# Pairing charge and hydrophobic surface on a Candidatus Binatus endonuclease domain

A surface that mixes hydrophobic and charged side chains poses a problem of placement: a binder must cover the nonpolar patches without burying an unpaired charge or crowding like charges together. The site considered here, on an endonuclease domain-containing protein from Candidatus Binatus sp., is such a surface, with leucines, valines and aromatic rings lying among acidic and basic residues. Every structure and every verdict on binding below comes from computational prediction, not from measurement.

Target sequence: MPSSESSHETARKLRRQQTAAEQILWRHLRGRRICNAKFRRQFPIGPYFTDFCSIERRVIVELDGSQHADHSGDDEVRTSYLISRGYLVLRFWNDQVLKSADAVLAGIEKVLSLDSSES

Starting binder sequence: QEIVEEIMRRFARRAAGRSPSELIELILEFMLLFRNLARRMQASPKSGSARSRRKRKQIYRLMQDFRRMLKNLQRKQQ

Predicted structure:
């Protein structure tokens, strides 16, 4: 009885962290708040749903769960596809967003600012 | 081929002696440069040529290399 509830509790905790990190980022990305860039949530590109996508700026922001995704060959294939469609893919860990949201947002802003000044 | 080599030489010069946080910013800057270069090549009249496709594929590979470098640096900073 203790071990099976611990497994379900771990899964629920991970889902809560994902949801919280997504909400933090969306609060700052929505409404063209960063560099006047339009972001959409859960936007499809080919066979993949992206966490946050700015179509006109060709920037995708992805959130990774607690590091298990860093070993996946599926992530490599997915990212190669998105890059070939002309997108820059920025990837952050959920706990980076939860612990250091300002740094994550500064990185996104840096990319969008550089893109605007070079256009 | 020449422009990709020039960009990589510039990256190497600017990366020397930098802190991990400075490298993260530099890597992001160069990933953007590579994406913009590939987009300009795709918009070119010669975009369908084998030469253009080979160069864009090289650029996509470099963007993946830079993304992996970024991931490693971000992990080390945690």
């Amino acid at each position: 009885m203790p071990s099976s509830e611990s497994s379900h509790e771990t899964a629920r905790k991970l889902r809560r962290q994902q949801t919280a990190a997504e909400q933090i980022l969306w609060r700052h990305l929505r409404g063209r708040r960063i560099c006047n860039a339009k972001f959409r949530r859960q936007f499809p590109i080919g066979p993949y749903f992206t966490d946050f996508c700015s179509i006109e700026r060709r920037v995708i922001v992805e959130l990774d769960g607690s590091q298990h995704a860093d070993h996946s060959g599926d992530d490599e294939v997915r990212t190669s596809y998105l890059i070939s469609r002309g997108y820059l893919v920025l990837r952050f860990w959920n706990d980076q967003v939860l612990k250091s949201a300002d740094a994550v947002l500064a990185g996104i802003e840096k990319v969008l600012s550089l893109d605007s000044s070079e256009s | 081929q020449e422009i990709v080599e020039e960009i990589m030489r510039r990256f190497a010069r600017r990366a020397a002696g930098r802190s991990p946080s400075e490298l993260i910013e530099l890597i992001l800057e160069f990933m953007l440069l590579f994406r913009n270069l590939a987009r300009r090549m795709q918009a070119s009249p010669k975009s369908g040529s084998a030469r253009s496709r080979r160069k864009r594929k090289q650029i996509y590979r470099l963007m993946q290399d830079f993304r992996r470098m970024l991931k490693n640096l971000q992990r080390k900073q945690q």

The starting design, a 78-residue minibinder, meets the target with its second and third helices and serves as the initial running best. Edits always refer to binder residues.

## 1. Lys71Gln

Lys71Gln alters a helix 3 residue that rests against the target's Trp93. The edit is predicted to strengthen binding greatly and enters the running best. Gln71 keeps the Trp93 contact, packs against target Arg91 and hydrogen-bonds to target Asp64. A neutral amide probably suits this spot because it can engage the acid without bringing a positive charge near the arginine.

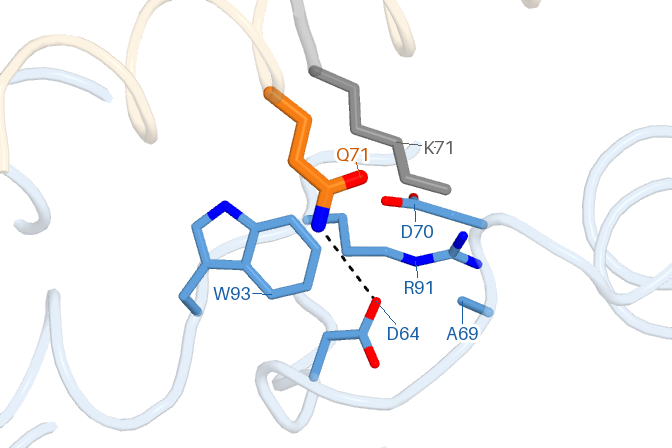
Lys71Gln near target Asp64, Arg91 and Trp93, with the old side chain in gray, the new one in orange and target residues in blue. Throughout, dashed lines are the polar contacts of just the one model drawn; some don't hold up in repeat predictions, and the text doesn't count them.

## 2. Arg35Met, Gln74Met and Arg75Ile

Arg35, on helix 2, forms a salt bridge with target Asp115, hydrogen-bonds to the backbone of target Arg57 and Arg58, and packs along Arg58 and Gly86 to Leu88. On helix 3, Gln74 touches the target's Phe92 and Gln96, and Arg75 its Trp93. With Arg35Met, Gln74Met and Arg75Ile together, the design is predicted to bind far worse and is discarded. No reliable pose emerges. Losing the polar bonds of Arg35 is a plausible cause, though the edits cannot be separated.

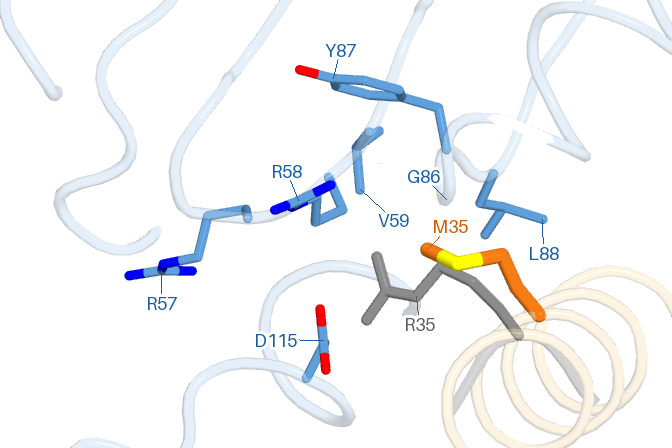
Arg35Met near target Arg57, Arg58, Leu88 and Asp115.

## 3. Arg35Glu

Arg35Glu alone reverses the charge that pairs with target Asp115. It is predicted to weaken binding severely and is not kept. The complex cannot be modelled with confidence, but glutamate would be expected to repel Asp115 and cannot donate hydrogen bonds to backbone carbonyls.

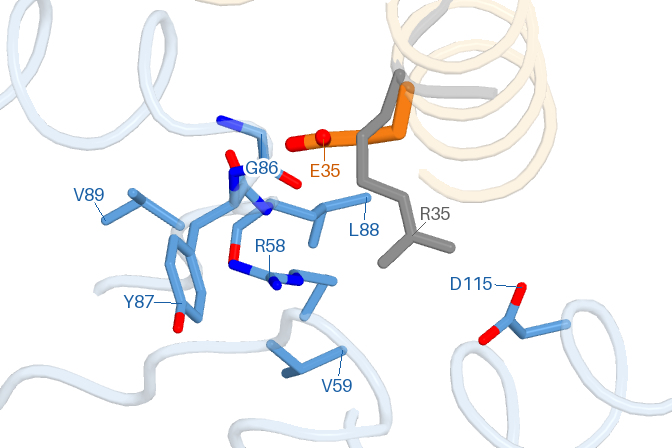
Arg35Glu, laid onto the earlier design's pose, near target Arg58, Leu88 and Asp115.

## 4. Leu32Lys

Leu32Lys changes a helix 2 residue lying against the target's Leu88, Leu114 and Asp115. This design is predicted to bind much worse, so the running best stands. The placement of the binder becomes uncertain. The likely cost is burying a charge between leucines, which the nearby aspartate evidently does not repay.

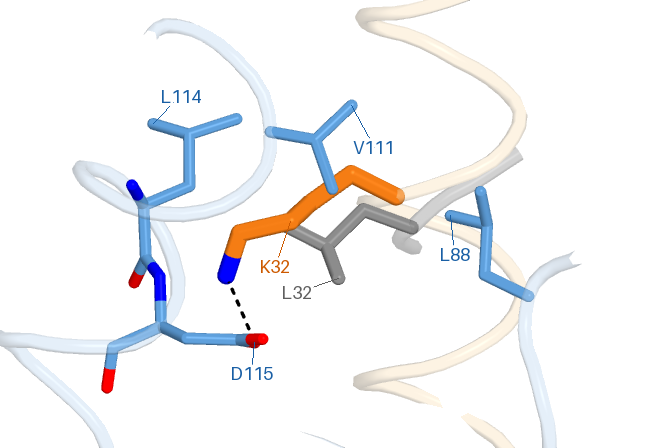
Leu32Lys near target Leu88, Val111, Leu114 and Asp115.

## 5. Gln71Arg and Arg75Ala

Gln71Arg replaces the amide that contacts target Asp64, Arg91 and Trp93, while Arg75Ala shortens another neighbour of Trp93. The pair is predicted to weaken binding and is dropped. Arg71 gains a salt bridge to Asp64 but sits close to the like charge of Arg91, and Ala75 only grazes Trp93. Repulsion would agree with the earlier advantage of glutamine over lysine, although the lost packing may also contribute.

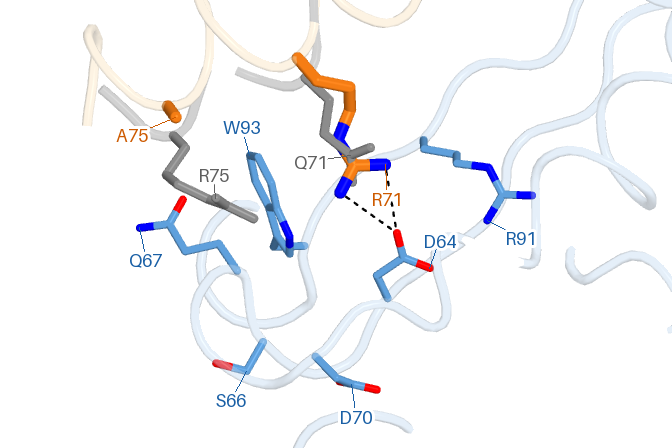
Gln71Arg and Arg75Ala near target Asp64, Gln67, Arg91 and Trp93.

## 6. Leu32Ile and Gln74Trp

Leu32Ile reshapes the side chain beside target Leu88, Leu114 and Asp115, and Gln74Trp enlarges the one beside target Phe92 and Gln96. The design is predicted to bind better and becomes the running best. Ile32 holds Leu114 and Asp115 but leaves Leu88, while Trp74 spreads over the target's Leu90, Phe92 and Gly107. The binder's Leu28 also reaches Leu114, and its Arg35 and Arg39 give up some packing. Broader hydrophobic coverage may explain the gain, but neither edit can be credited alone.

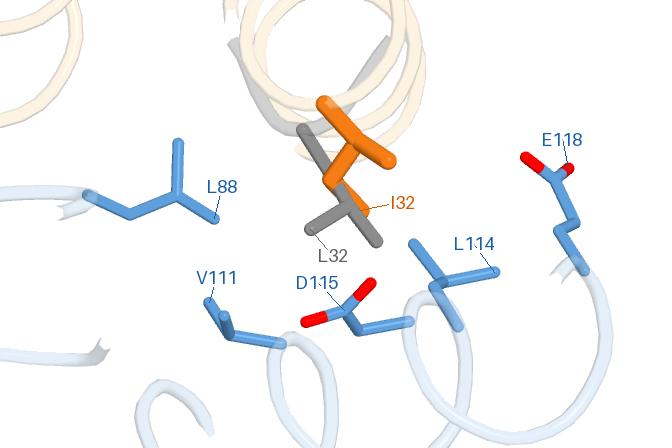
Leu32Ile near target Leu88, Val111, Leu114 and Asp115.

## 7. Arg39Asn, Tyr60Thr and Leu70Phe

Arg39, on helix 2, lies near the like charge of target Arg58. On helix 3, Tyr60 leans on target Ile83 and Ser84, and Leu70 scarcely reaches target Leu90. Arg39Asn, Tyr60Thr and Leu70Phe are together predicted to strengthen binding, and all are carried forward. On the target, Asn39 hydrogen-bonds to the Gly86 backbone, Thr60 fits against Ser80 and Ile83, and Phe70 covers Leu90 and Phe92. The binder's Ile32 also picks up target Val111. Relief of repulsion and closer packing are both plausible, in unknown proportions.

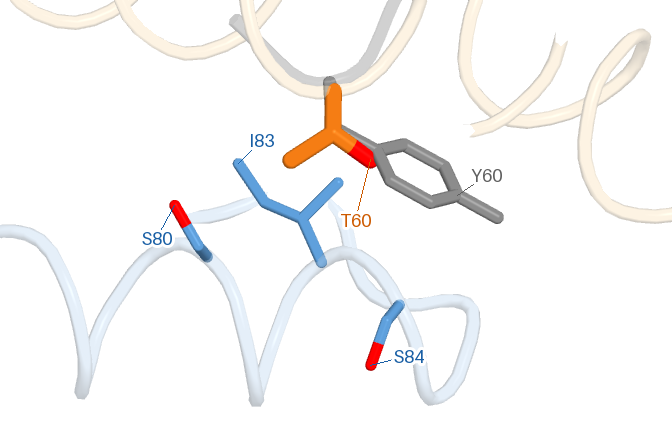
Tyr60Thr near target Ser80, Ile83 and Ser84.

## 8. Glu2Arg, Gln42Arg and Trp74Gln

Glu2Arg, on helix 1, and Gln42Arg, on helix 2, change residues with no lasting target contact. Trp74Gln removes a ring that now touches target Phe92, Ala103, Ala106, Gly107 and Lys110. Predicted binding is essentially unchanged, and the running best is retained. Gln74 preserves the Phe92 contact and a hydrogen bond to the Ala103 backbone, Arg42 bonds to the backbone of target Ser84, and Arg2 stays clear. Either the ring is dispensable or the new bond offsets its loss.

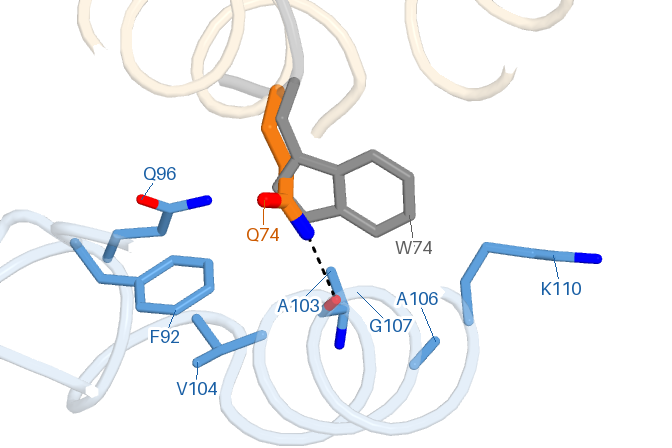
Trp74Gln near target Phe92, Ala103, Gly107 and Lys110.

## 9. Arg35Tyr, Arg75Met and Gln78Met

Arg35Tyr edits the partner of target Asp115. Arg75Met replaces a residue that now forms a salt bridge with target Asp95, hydrogen-bonds to target Gln67 and packs on Trp93 and Gln96. Gln78Met alters the terminal residue, beside target Ala103. The combination is predicted to bind far worse and is set aside. Tyr35 still lies along the target's Gly86 to Leu88, bonding to the Gly86 backbone, but Met75 makes no stable contact and Met78 only brushes target Asp95 and Lys99. The loss of both salt bridges probably matters most.

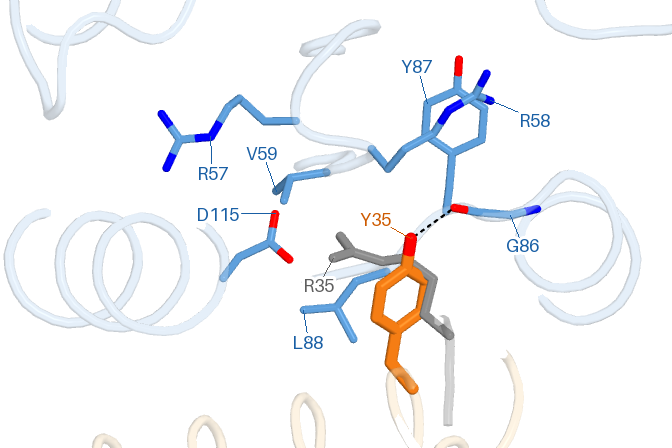
Arg35Tyr near target Gly86, Tyr87, Leu88 and Asp115.

## 10. Lys57Arg

Lys57Arg changes a helix 3 residue that makes no persistent contact with the target. The design is predicted to bind about as well, and the edit is not adopted. The arginine also stays clear of the target, so exchanging one cation for another presumably leaves the interface undisturbed.

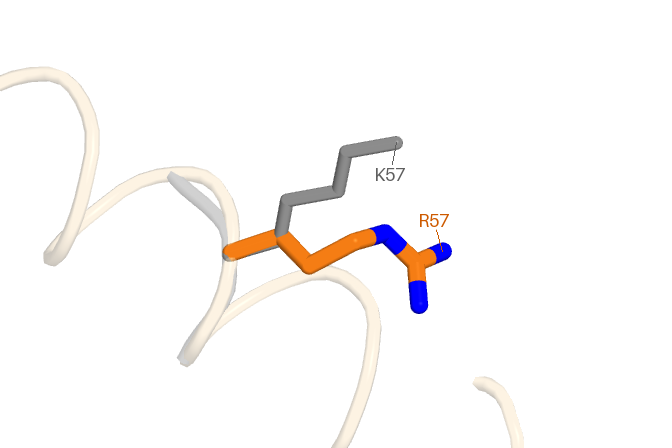
Lys57Arg, with no target residue near enough to be drawn.

## 11. Thr60Tyr and Arg67Ile

Thr60Tyr restores the starting residue beside target Ser80 and Ile83. Arg67Ile replaces a helix 3 side chain that rests on target Val89, near the like charge of Arg91. The edits are predicted to weaken binding sharply and are rejected. Tyr60 contacts target Ile83 and Ser84, bonding to the latter's backbone, and Ile67 settles on Ile83 and Leu88. Meanwhile the binder's Ile32 loses target Leu88 and Val111. The new side chains may shift the helices, but the contacts do not reveal which is responsible.

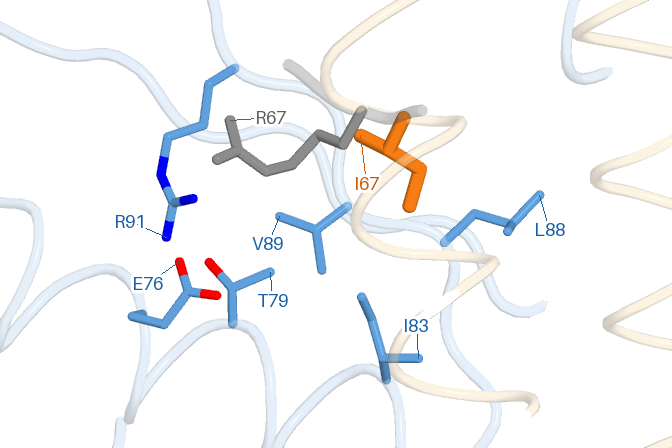
Arg67Ile near target Ile83, Leu88, Val89 and Arg91.

## 12. Arg35Ala

Arg35Ala trims to a methyl group the side chain linking target Asp115 with the backbone of Arg57 and Arg58. It is predicted to weaken binding greatly, leaving the running best in place. Ala35 makes only a glancing contact with target Leu88, and the binder's Asn39 loses its hold on target Gly86. Since no opposing charge is introduced, the arginine's own interactions appear to be what is missed.

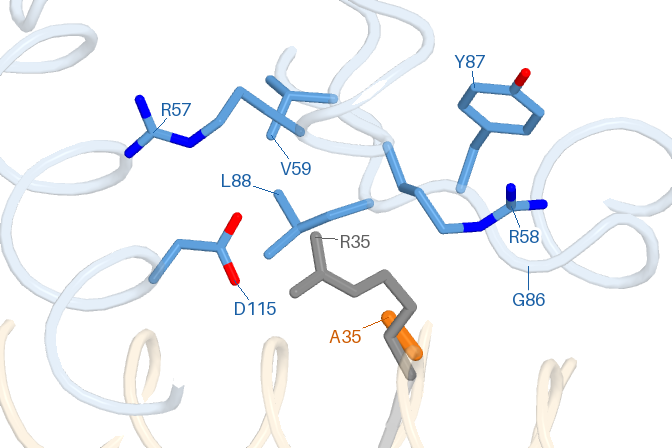
Arg35Ala near target Arg57, Arg58, Gly86, Leu88 and Asp115.

## 13. Arg67Thr

Arg67Thr changes the residue lying on target Val89 and close to Arg91. Predicted binding holds level, and the edit is not taken up. Thr67 hydrogen-bonds to the Val89 backbone and packs on Arg91, while the binder's Gln64 loses target Thr79 and its hydrogen bond to Ser80. These changes may cancel; removing a like charge does not guarantee a gain.

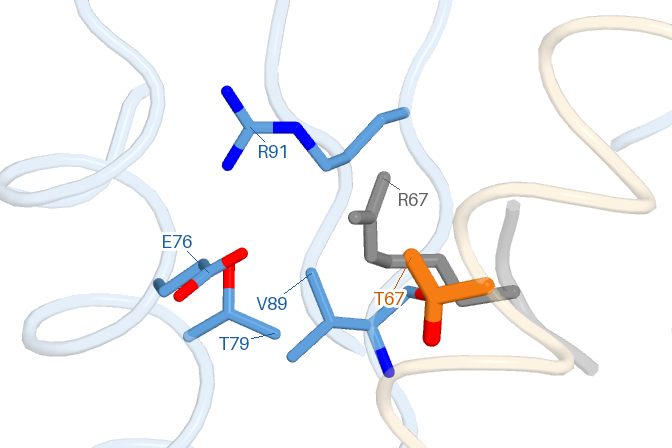
Arg67Thr near target Thr79, Val89 and Arg91.

## 14. Ala38Met, Gln42Arg and Ala50Arg

Ala38Met and Gln42Arg, on helix 2, and Ala50Arg, on helix 3, all lengthen residues without stable target contacts. The design is predicted to bind neither better nor worse and is not retained. Met38 reaches target Ser84, and Arg50 finds no partner. Arg42 bonds to the backbone of target Ser84 and Arg85 but approaches the charges of Arg58 and Arg85, and the binder's Arg35 loses its bond to Arg58. Gains at the rim seem to be balanced by these costs.

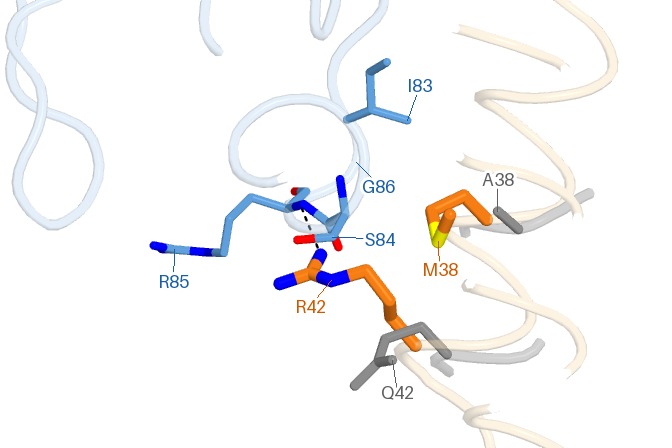
Gln42Arg and Ala38Met near target Ile83, Ser84, Arg85 and Gly86.

## 15. Thr60Gln, Arg67Thr and Phe70Ile

Thr60Gln, Arg67Thr and Phe70Ile alter the residues that touch, respectively, the target's Ser80 and Ile83, its Val89, and its Leu90 and Phe92. Predicted binding barely moves, and the running best stays. Gln60 packs on Ile83 and Ser84, and Thr67 again bonds to the Val89 backbone. Ile70 falls out of contact, but the binder's Trp74 reaches Leu90, perhaps making up for the missing ring.

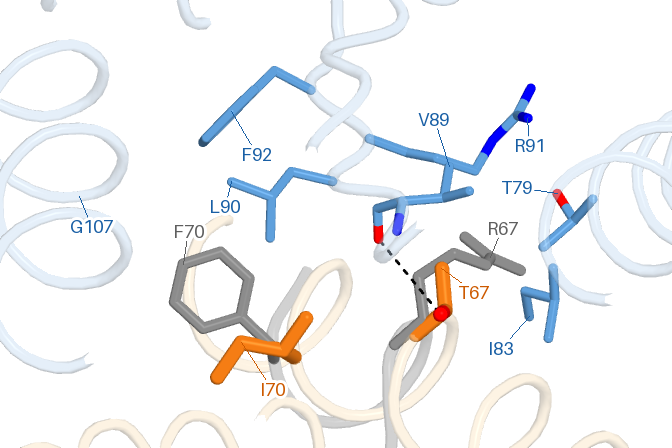
Arg67Thr and Phe70Ile near target Val89, Leu90, Arg91 and Phe92.

## 16. Glu29Trp, Arg35Phe and Asn72Glu

Glu29Trp, on helix 2, and Asn72Glu, on helix 3, change residues that only skim target Leu114 and Trp93, respectively. Arg35Phe puts a ring in place of the partner of target Asp115. This design is predicted to bind far worse and is discarded. It yields no dependable pose. The result fits every other replacement of Arg35, although the accompanying edits may share the blame.

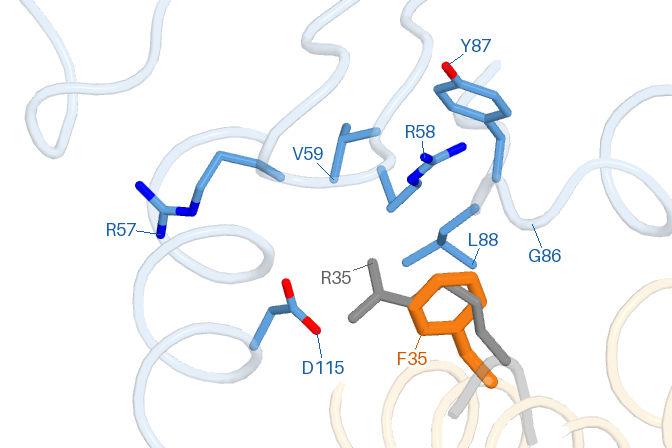
Arg35Phe near target Arg57, Arg58, Leu88 and Asp115.

## What the target asks of a binder

The best overall is design 7, which carries Leu32Ile, Arg39Asn, Tyr60Thr, Leu70Phe, Lys71Gln and Gln74Trp. Its interface is modelled with confidence, and it is predicted to bind far better than the starting design.

Final binder sequence: QEIVEEIMRRFARRAAGRSPSELIELILEFMILFRNLANRMQASPKSGSARSRRKRKQITRLMQDFRRMFQNLWRKQQ

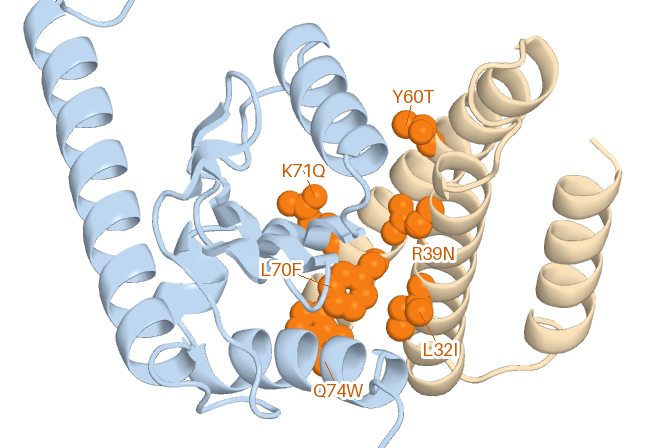
The final complex, with the target in pale blue, the binder in pale orange and side chains that differ from the start as orange spheres.

On helix 2, the predictions favor arginine at binder position 35, joining target Asp115 to the backbone of Arg57 and Arg58. They favor leucine or isoleucine at position 32, which with the binder's Leu28 and Met31 covers target Leu88, Val111 and Leu114. Asparagine at position 39 suits the neighbouring Gly86 backbone, though it arrives only alongside other edits.

On helix 3, the clearest preference is for neutral glutamine at position 71, against target Arg91 and Trp93. The binder's Gln64 and Arg68 pair with target Glu76, and its Arg75 with Asp95, but none is tested alone. Aromatic rings at positions 70 and 74 cover the surface around target Phe92, although designs lacking either one fare about as well. Position 60 accommodates threonine or glutamine, and position 67 arginine or threonine.

The predictions argue against replacing Arg35, placing lysine at position 32, putting a positive charge at position 71, or combining Tyr60 with Ile67. Adding long side chains at the rim brings no predicted benefit in these designs.